# Redesigning a nanobody against a phosphopantetheine-binding protein

The target was a phosphopantetheine-binding protein from an unclassified Streptomyces.

Target sequence: MVSSGNTVGGPTTEEMLRIIWQDVLEVPRVEYSDNFFDLGGHSVLLHTVREEMRTRMGADVPLTDLFTYPTIDAVAAHLRDQRGVSDGPVR

Starting nanobody, numbered sequentially along the chain: QVQLQESGGGLVEAGGSLRLSCLGSGLTEVFFLVGWFRQAPGKEREFVASIRLRSGSTNYADSVKGRFTISRDNAKNTVYLQMSSLKPEDTAVYYCAGLSRRGPAVWGQGTQVTVSS

Here is the predicted structure of the unmutated complex.
Amino acid sequence: MVSSGNTVGGPTTEEMLRIIWQDVLEVPRVEYSDNFFDLGGHSVLLHTVREEMRTRMGADVPLTDLFTYPTIDAVAAHLRDQRGVSDGPVR
Amino acid sequence: QVQLQESGGGLVEAGGSLRLSCLGSGLTEVFFLVGWFRQAPGKEREFVASIRLRSGSTNYADSVKGRFTISRDNAKNTVYLQMSSLKPEDTAVYYCAGLSRRGPAVWGQGTQVTVSS
Repeated sequence: MVSSGNTVGGPTTEEMLRIIWQDVLEVPRVEYSDNFFDLGGHSVLLHTVREEMRTRMGADVPLTDLFTYPTIDAVAAHLRDQRGVSDGPVR
Repeated sequence: QVQLQESGGGLVEAGGSLRLSCLGSGLTEVFFLVGWFRQAPGKEREFVASIRLRSGSTNYADSVKGRFTISRDNAKNTVYLQMSSLKPEDTAVYYCAGLSRRGPAVWGQGTQVTVSS
């Protein structure tokens, strides 16, 4: 699903996350390995990221997941892991 | 590899104060940001406060602004959450978490805070 999205005209998970992060952080370019908090992010902005992910990607993740996995690569990998698992390891 | 341990939780009456501690060997060498979160029964874990360890810059959830203060003592590898004007709705397990430039955040085991009326 994620990788194949970029070949059929829709953005991949990583590409959509980059768009969201660039919009929320108001920066011109986010690399997939960049840490959200190094780019000027803070935990209040993660609320906005969460809402954007829900509305633009149909992905509903707890705020704590976005804090735990603070790079685009890490969030995307976490979303893929959730496809076969009902709940994450964060307690 | 740093493990985090919260302490300082307990039972306190509304209007009271508590100070929570988050301790980790090597905390200031490994993490650039430490945050406090809390989880009330049946609710999602929510953000409370965070501090950047180098600059001391802080960030707070609206629900705790003016009542809670996050601080650090880098020499002691400790981050504190001073909680004042406590309300029954502050009752939760409080967790600290550290962000490094490597891998996912590290979470502590939590400390219970119970605020009675």

Every structure and every verdict on binding here was computed, not measured.

## 1. L99F/A105Q

We began in the binder's CDR3. Leu99 rested against the target's Phe37, Phe67 and Pro70, while Ala105 touched Phe67 and Thr68 and shared a backbone hydrogen bond with Thr68.

Against the starting design, our current lead, this mutant was predicted to be far worse. No reliable binding pose emerged. Both side chains had grown, so crowding was plausible, but we could not single out either mutation.

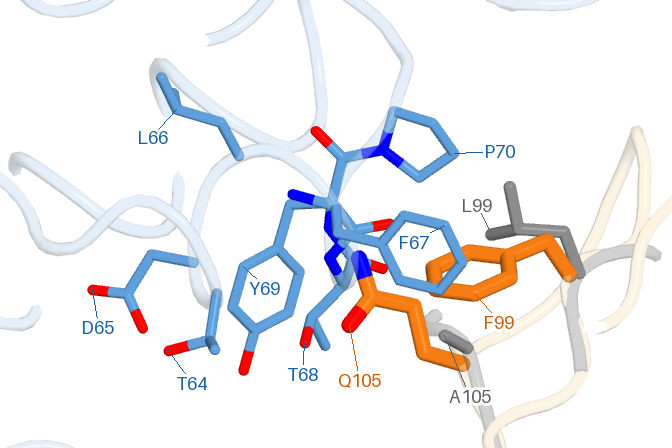
L99F/A105Q laid onto the starting pose near the target's Phe67, Thr68 and Pro70, with old side chains gray, new ones orange and target residues blue. In every panel, a dashed line is a polar contact in that particular model; the text follows the consensus of the predictions, so the two can differ.

## 2. G103R

The binder's Gly103, also in CDR3, had no lasting contact with the target.

Carrying G103R, the binder was predicted to hold about as well as the current lead, which we kept. The arginine only grazed the target's Thr68 and Pro70. The binder's Arg101 gained a backbone hydrogen bond to Asn35, while its Pro104 lost touch with Thr68, perhaps an even trade.

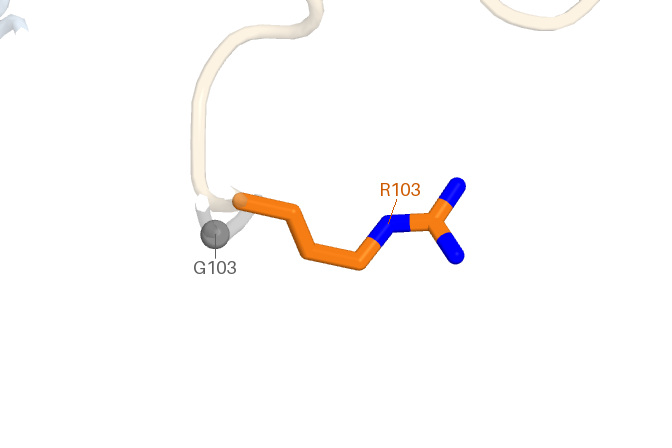
G103R, with no target residue near enough to draw.

## 3. A97M/R101K

In CDR3, Ala97 sat against the target's Phe67, and Arg101 formed a salt bridge with its Asp38.

With A97M/R101K, the modelled interaction was badly undermined, and the binder found no convincing placement. Lysine preserved the charge, so the bulkier methionine was a natural suspect, though neither was tested alone.

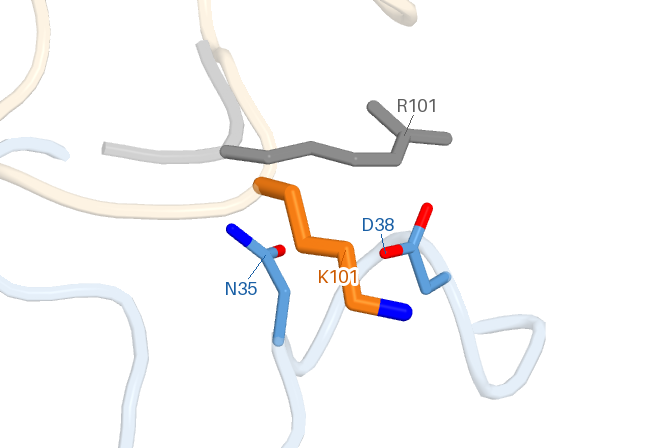
R101K beside the target's Asn35 and Asp38.

## 4. L33Y

Over in CDR1, Leu33 leaned on the target's Phe37 and Phe67.

In silico, L33Y raised affinity, and this mutant became the current lead. Tyr33 kept those contacts, reached the target's His42, and hydrogen-bonded to the side chain and backbone of Ser43. The binder's Phe32 also picked up Asp38. Tyrosine probably suited this spot by offering a ring to the aromatic patch and a hydroxyl to its polar edge.

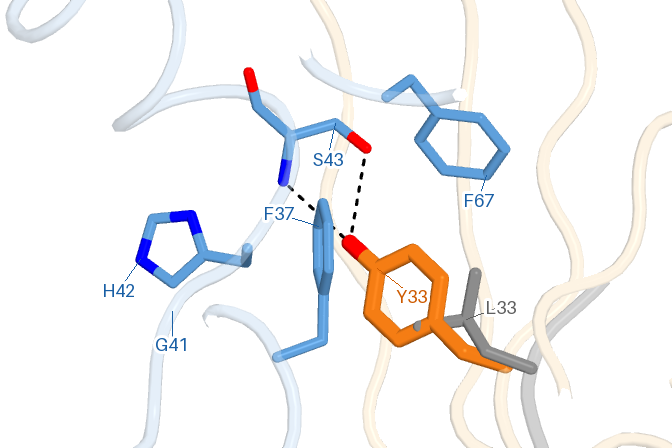
L33Y among the target's Phe37, His42, Ser43 and Phe67.

## 5. A105S

Next came Ala105 alone, the binder residue nestled against the target's Phe67 and Thr68 and bonded to the Thr68 backbone.

Compared with the current lead, A105S was predicted to be far worse, with no dependable pose. Serine could make the same backbone bond, so the likely trouble was a hydroxyl in a snug, nonpolar spot. The earlier glutamine, larger and also polar, fitted that reading.

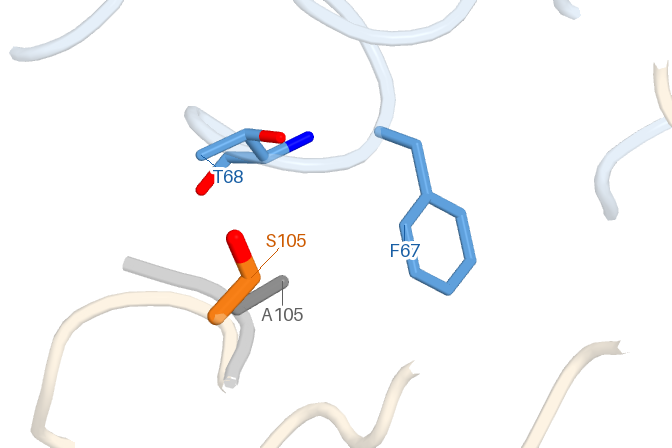
A105S laid onto the earlier pose, beside the target's Phe67 and Thr68.

## 6. Y33L/R52N/L99R

This mutant removed Tyr33, with its bonds to the target's Ser43. It also replaced CDR2's Arg52, which hydrogen-bonded to the backbone of the target's Phe37 and Gly41, and Leu99, in the hydrophobic patch.

The resulting interaction was predicted to be far weaker than the current lead's. No credible pose remained. Reversing L33Y, shortening residue 52 and putting a charge among aromatic rings could each have contributed.

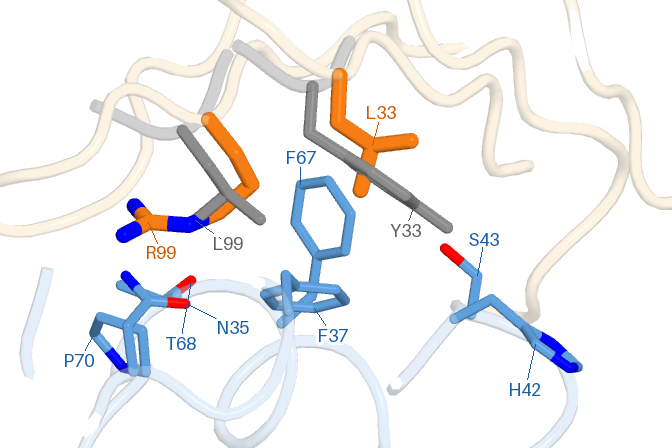
Y33L and L99R near the target's Phe37, Ser43, Phe67 and Pro70.

## 7. L99Y/G103R

Here the binder's Leu99 lay against the target's Phe37, Phe67 and Pro70, while Gly103 just brushed Pro70.

These mutations severely weakened the computed interaction, leaving the pose unresolved. G103R had been neutral in the starting design, so suspicion fell on Tyr99, whose ring may have been too large for the space.

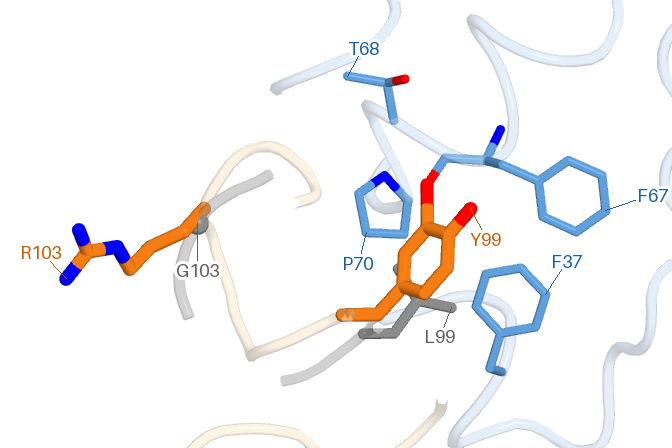
L99Y/G103R near the target's Phe37, Phe67, Thr68 and Pro70.

## 8. N59V/L99M

Asn59 in CDR2 touched the target's His42, and Leu99 met its usual partners, Phe37, Phe67 and Pro70.

N59V/L99M was predicted to raise affinity, and we carried both forward. Val59 kept His42 and added the target's Val44, while Met99 retained leucine's partners. Extra hydrophobic contact at 59 or a more adaptable chain at 99 could have explained the gain.

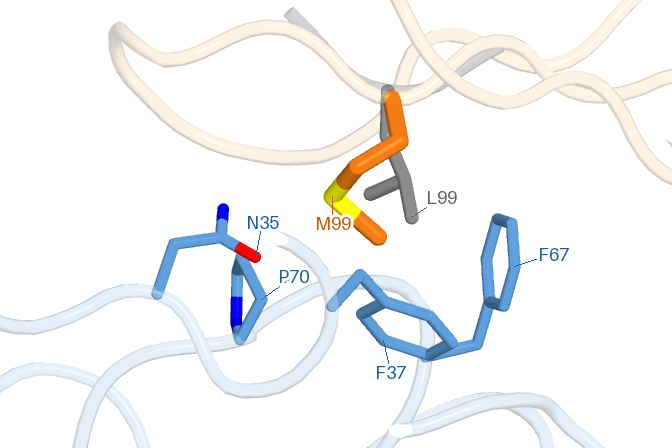
L99M beside the target's Asn35, Phe37, Phe67 and Pro70.

## 9. A97V/M99Y/P104T

All these mutations fell in CDR3. Ala97 touched the target's Phe67, Met99 sat in the hydrophobic patch, and Pro104 lay against Thr68 and Tyr69.

Next to the current lead, the mutant's predicted binding was far poorer. Again a design with Tyr99 had no trustworthy pose, although added bulk at 97 or the loss of proline's rigidity might also have mattered.

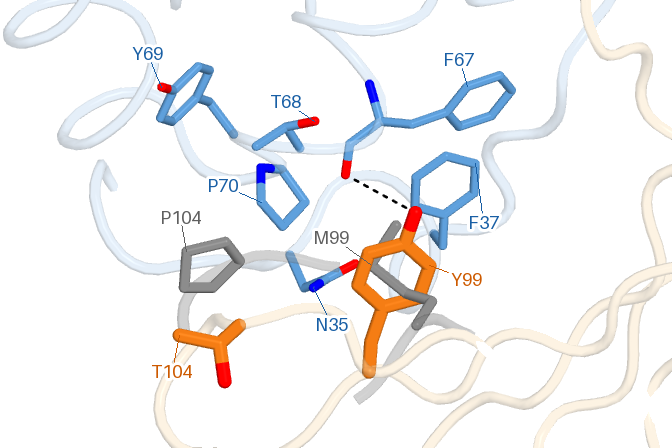
M99Y and P104T near the target's Phe37, Phe67, Thr68 and Tyr69.

## 10. R101G

This mutation removed the side chain of the binder's Arg101, which paired with the target's Asp38.

Carrying R101G, the binder was predicted to grip more weakly than the current lead. Gly101 only skimmed the target's Asn35, and the binder's Pro104 slipped off Thr68. The missing salt bridge, perhaps with a looser loop, was the likely cost.

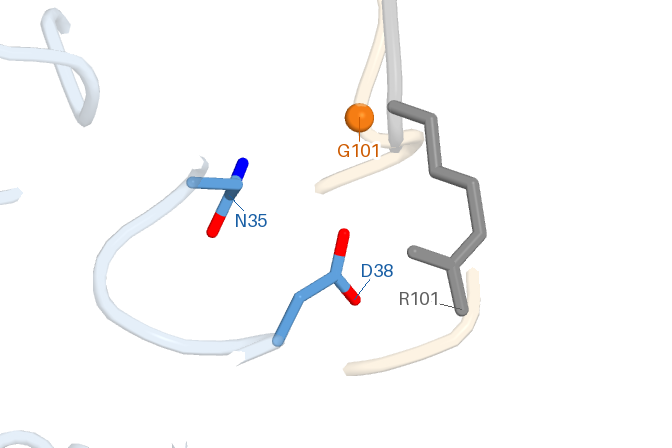
R101G beside the target's Asn35 and Asp38.

## 11. V30S

Val30, in CDR1, made no persistent contact with the target.

The modelled interaction was essentially undisturbed by V30S, and the current lead stayed. Serine made no steady contact either, suggesting that this position lay outside the interface.

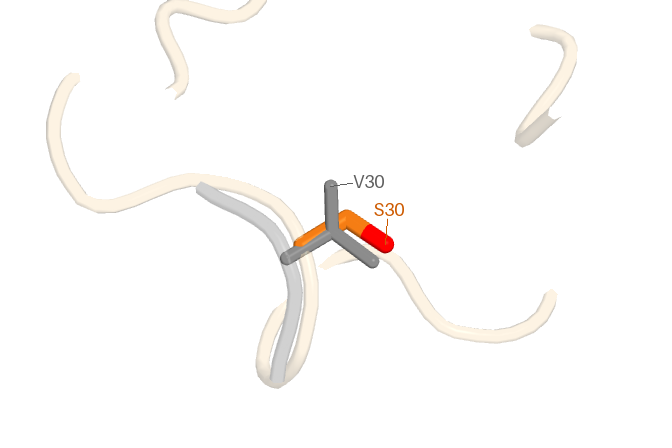
V30S, with no target residue within drawing range.

## 12. F32Y/R52N

Phe32 in CDR1 rested on the target's Phe37 and Asp38, while the binder's Arg52 bonded to the backbone of the target's Phe37 and Gly41.

In silico, F32Y/R52N lowered affinity sharply. Tyr32 hydrogen-bonded to the target's Asn35 but gave up the old packing, and Asn52 held on to nothing, probably being too short. How the loss divided between them was unclear.

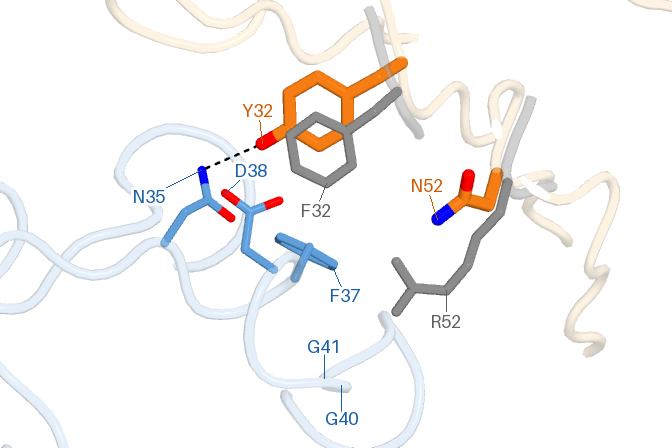
F32Y/R52N near the target's Asn35, Phe37, Asp38 and Gly41.

## 13. Y33W/R52Y

The binder's Tyr33 linked the target's aromatic patch to Ser43, and Arg52 held the target's backbone at Phe37 and Gly41.

Set against the current lead, this mutant was predicted to be far worse, and its placement was uncertain. Tryptophan lacked the hydroxyl, and tyrosine lacked arginine's flexible, hydrogen-bonding tip; either change might have spoiled the fit.

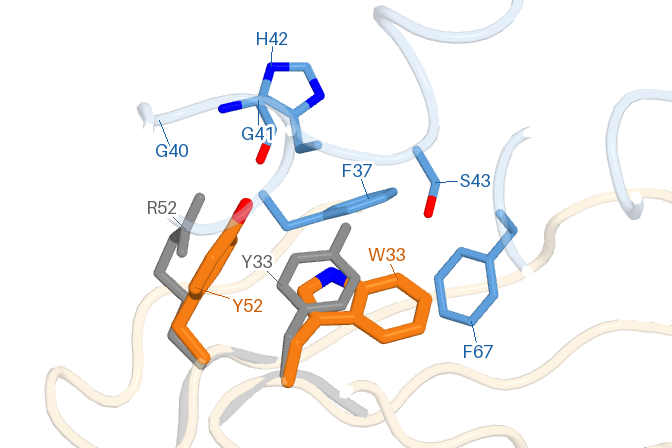
Y33W/R52Y laid onto the earlier pose, near the target's Phe37, Gly41, His42 and Ser43.

## 14. R52Q

This time the binder's Arg52 changed alone, with its bonds to the backbone of the target's Phe37 and Gly41 at stake.

With R52Q, the predicted interaction was weaker than the current lead's. Glutamine made only glancing contact with the target's Phe37. It could donate hydrogen bonds but, like asparagine, apparently lacked the reach.

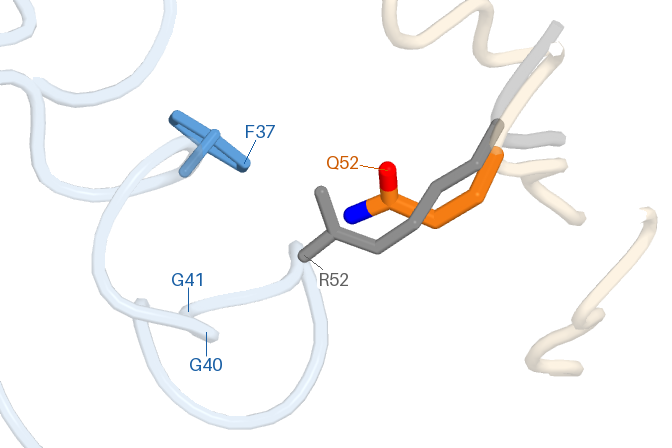
R52Q beside the target's Phe37, Gly40 and Gly41.

## 15. E29R/V30S/M99I

Glu29 and Val30 in CDR1 had no steady target partners, whereas Met99 touched the target's Phe37, Phe67 and Pro70.

Together, these mutations reinforced the modelled interaction, and all passed into the current lead. Ile99 kept the same partners, Arg29 and Ser30 stayed clear, and the binder's framework Glu44 gained contact with the target's Pro62. V30S had been neutral alone, pointing to a better fit for isoleucine or an indirect charge effect at 29.

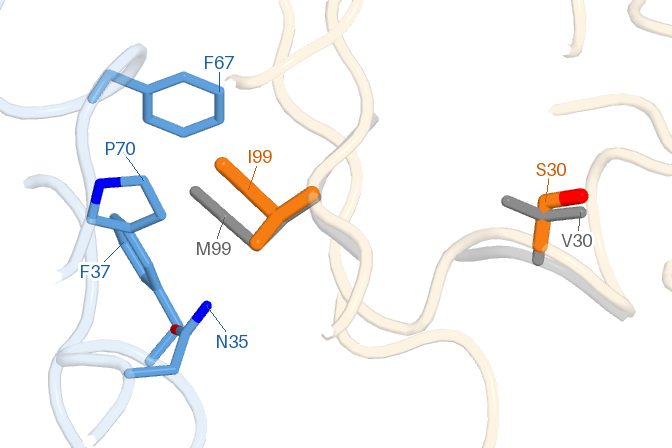
M99I and V30S, shown with the target's Asn35, Phe37, Phe67 and Pro70.

## 16. Y33F/V59G/I99N

The binder's Tyr33 bonded to the target's Ser43, Val59 covered His42 and Val44, and Ile99 occupied the hydrophobic patch.

This combination was predicted to cut affinity steeply. Phe33 lost the target's Ser43 and His42, Gly59 lost its partners, and the binder's Glu44 left Pro62. Asn99 stayed in the patch and hydrogen-bonded to Asn35 and the Phe67 backbone, but that apparently could not offset the losses.

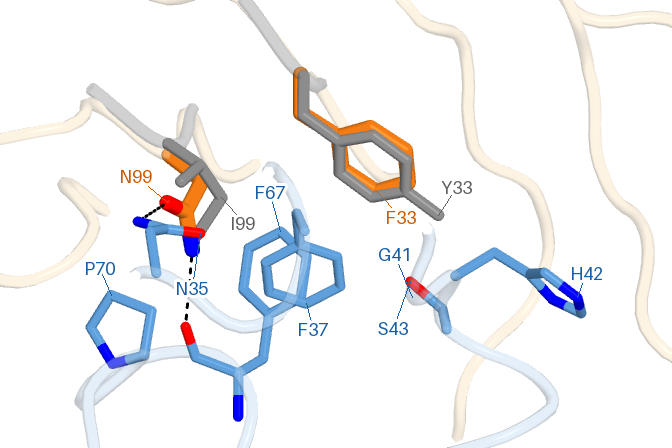
Y33F and I99N near the target's Asn35, Phe37, Ser43 and Phe67.

## 17. F32Y

In the current lead, the binder's Phe32 lay against the target's Asn35, Phe37 and Asp38.

Relative to that design, F32Y was predicted to be worse. Yet Tyr32 still packed against the target's Phe37 and Asp38, and hydrogen-bonded to Asn35 and Asp38. The contacts did not explain the drop; perhaps the new bonds failed to repay the cost of shedding water.

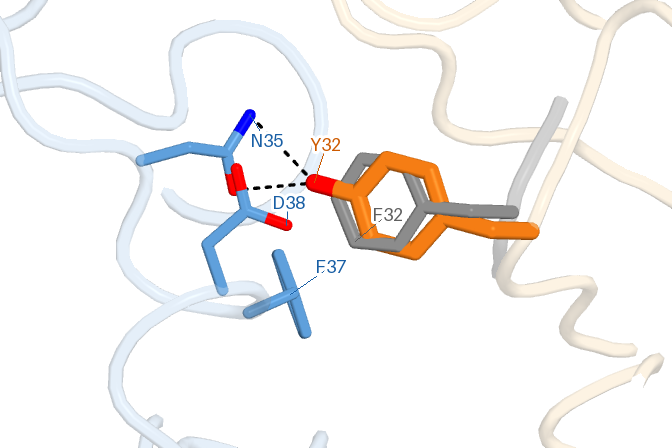
F32Y beside the target's Asn35, Phe37 and Asp38.

## 18. I99L

This mutation restored the original leucine in place of Ile99, which sat against the target's Phe37, Phe67 and Pro70.

Carrying I99L, the binder was predicted to bind less tightly than the current lead. Leucine touched the same residues, but the binder's Phe32 lost Asn35 and Asp38, and its Glu44 lost Pro62. Isoleucine's branching near the backbone may have seated the whole binder better.

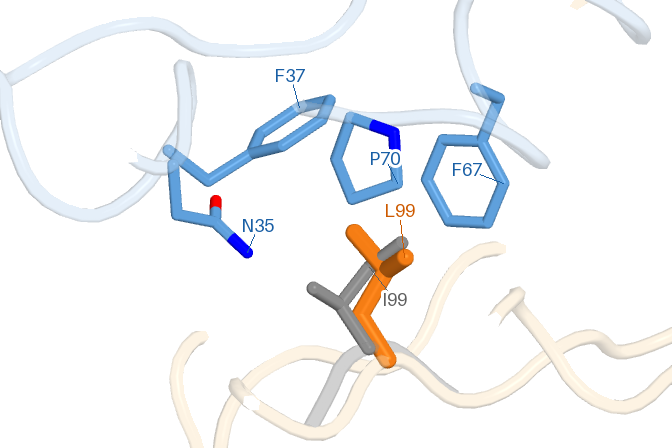
I99L beside the target's Asn35, Phe37, Phe67 and Pro70.

## 19. Y33F/S50Q/V59F

The binder's Tyr33 hydrogen-bonded to the target's Ser43, which Ser50 in CDR2 only brushed, and Val59 touched His42 and Val44.

These mutations greatly undermined the predicted interaction. Gln50 took over the bonds to Ser43 and touched His42, but Phe33 kept only the target's Phe37, Phe59 lost Val44, and the binder's Glu44 lost Pro62. Replacing the hydrogen bonds was seemingly not enough without the surrounding packing.

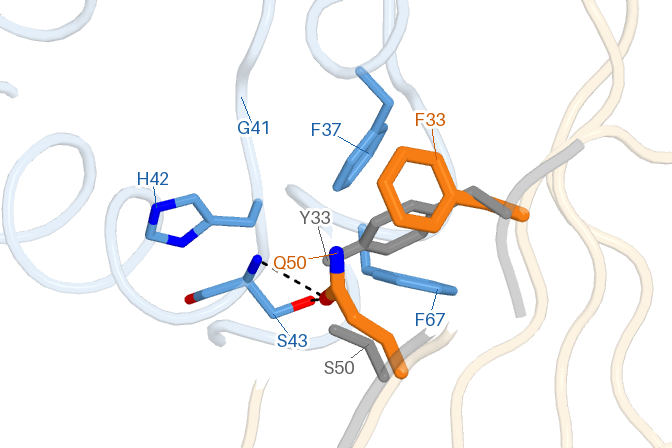
Y33F and S50Q near the target's Phe37, His42, Ser43 and Phe67.

## What the target wanted

The best design was mutant 15, carrying E29R/V30S/L33Y/N59V/L99I. It had a confidently modelled interface and was predicted to bind far better than the start.

Final sequence: QVQLQESGGGLVEAGGSLRLSCLGSGLTRSFFYVGWFRQAPGKEREFVASIRLRSGSTVYADSVKGRFTISRDNAKNTVYLQMSSLKPEDTAVYYCAGISRRGPAVWGQGTQVTVSS

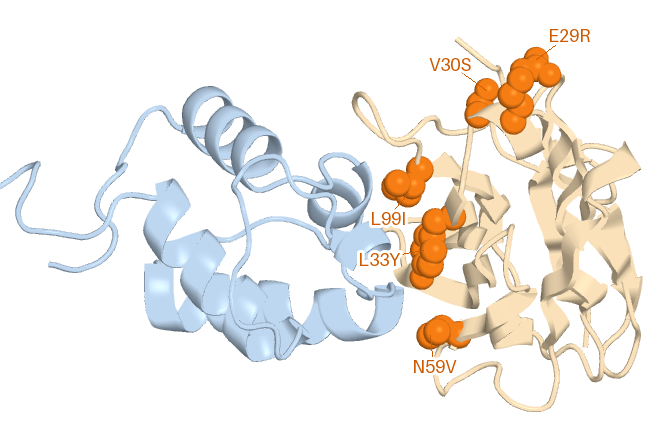
The final complex, with the target pale blue, the binder pale orange and the side chains changed from the start as orange spheres.

The predictions favored covering the target's Phe37, Phe67 and Pro70 with an aliphatic binder residue at 99, isoleucine over leucine, flanked by Phe32 and the small Ala97 and Ala105. They favored Tyr33 for reaching Ser43, Arg52 for the target's backbone, and Arg101 for Asp38. Val59 suited His42 and Val44, though it was never tested alone. The binder's framework Phe37, Glu44, Arg45, Phe47 and Trp107 supplied further contacts and were never varied.

The predictions argued against adding a hydroxyl at 32 or 105 and against shortening Arg52 or Arg101. Aromatic, charged or polar residues at 99, and larger ones at 97, also fared badly, though only in combinations. Throughout, new hydrogen bonds looked most useful when the existing packing survived.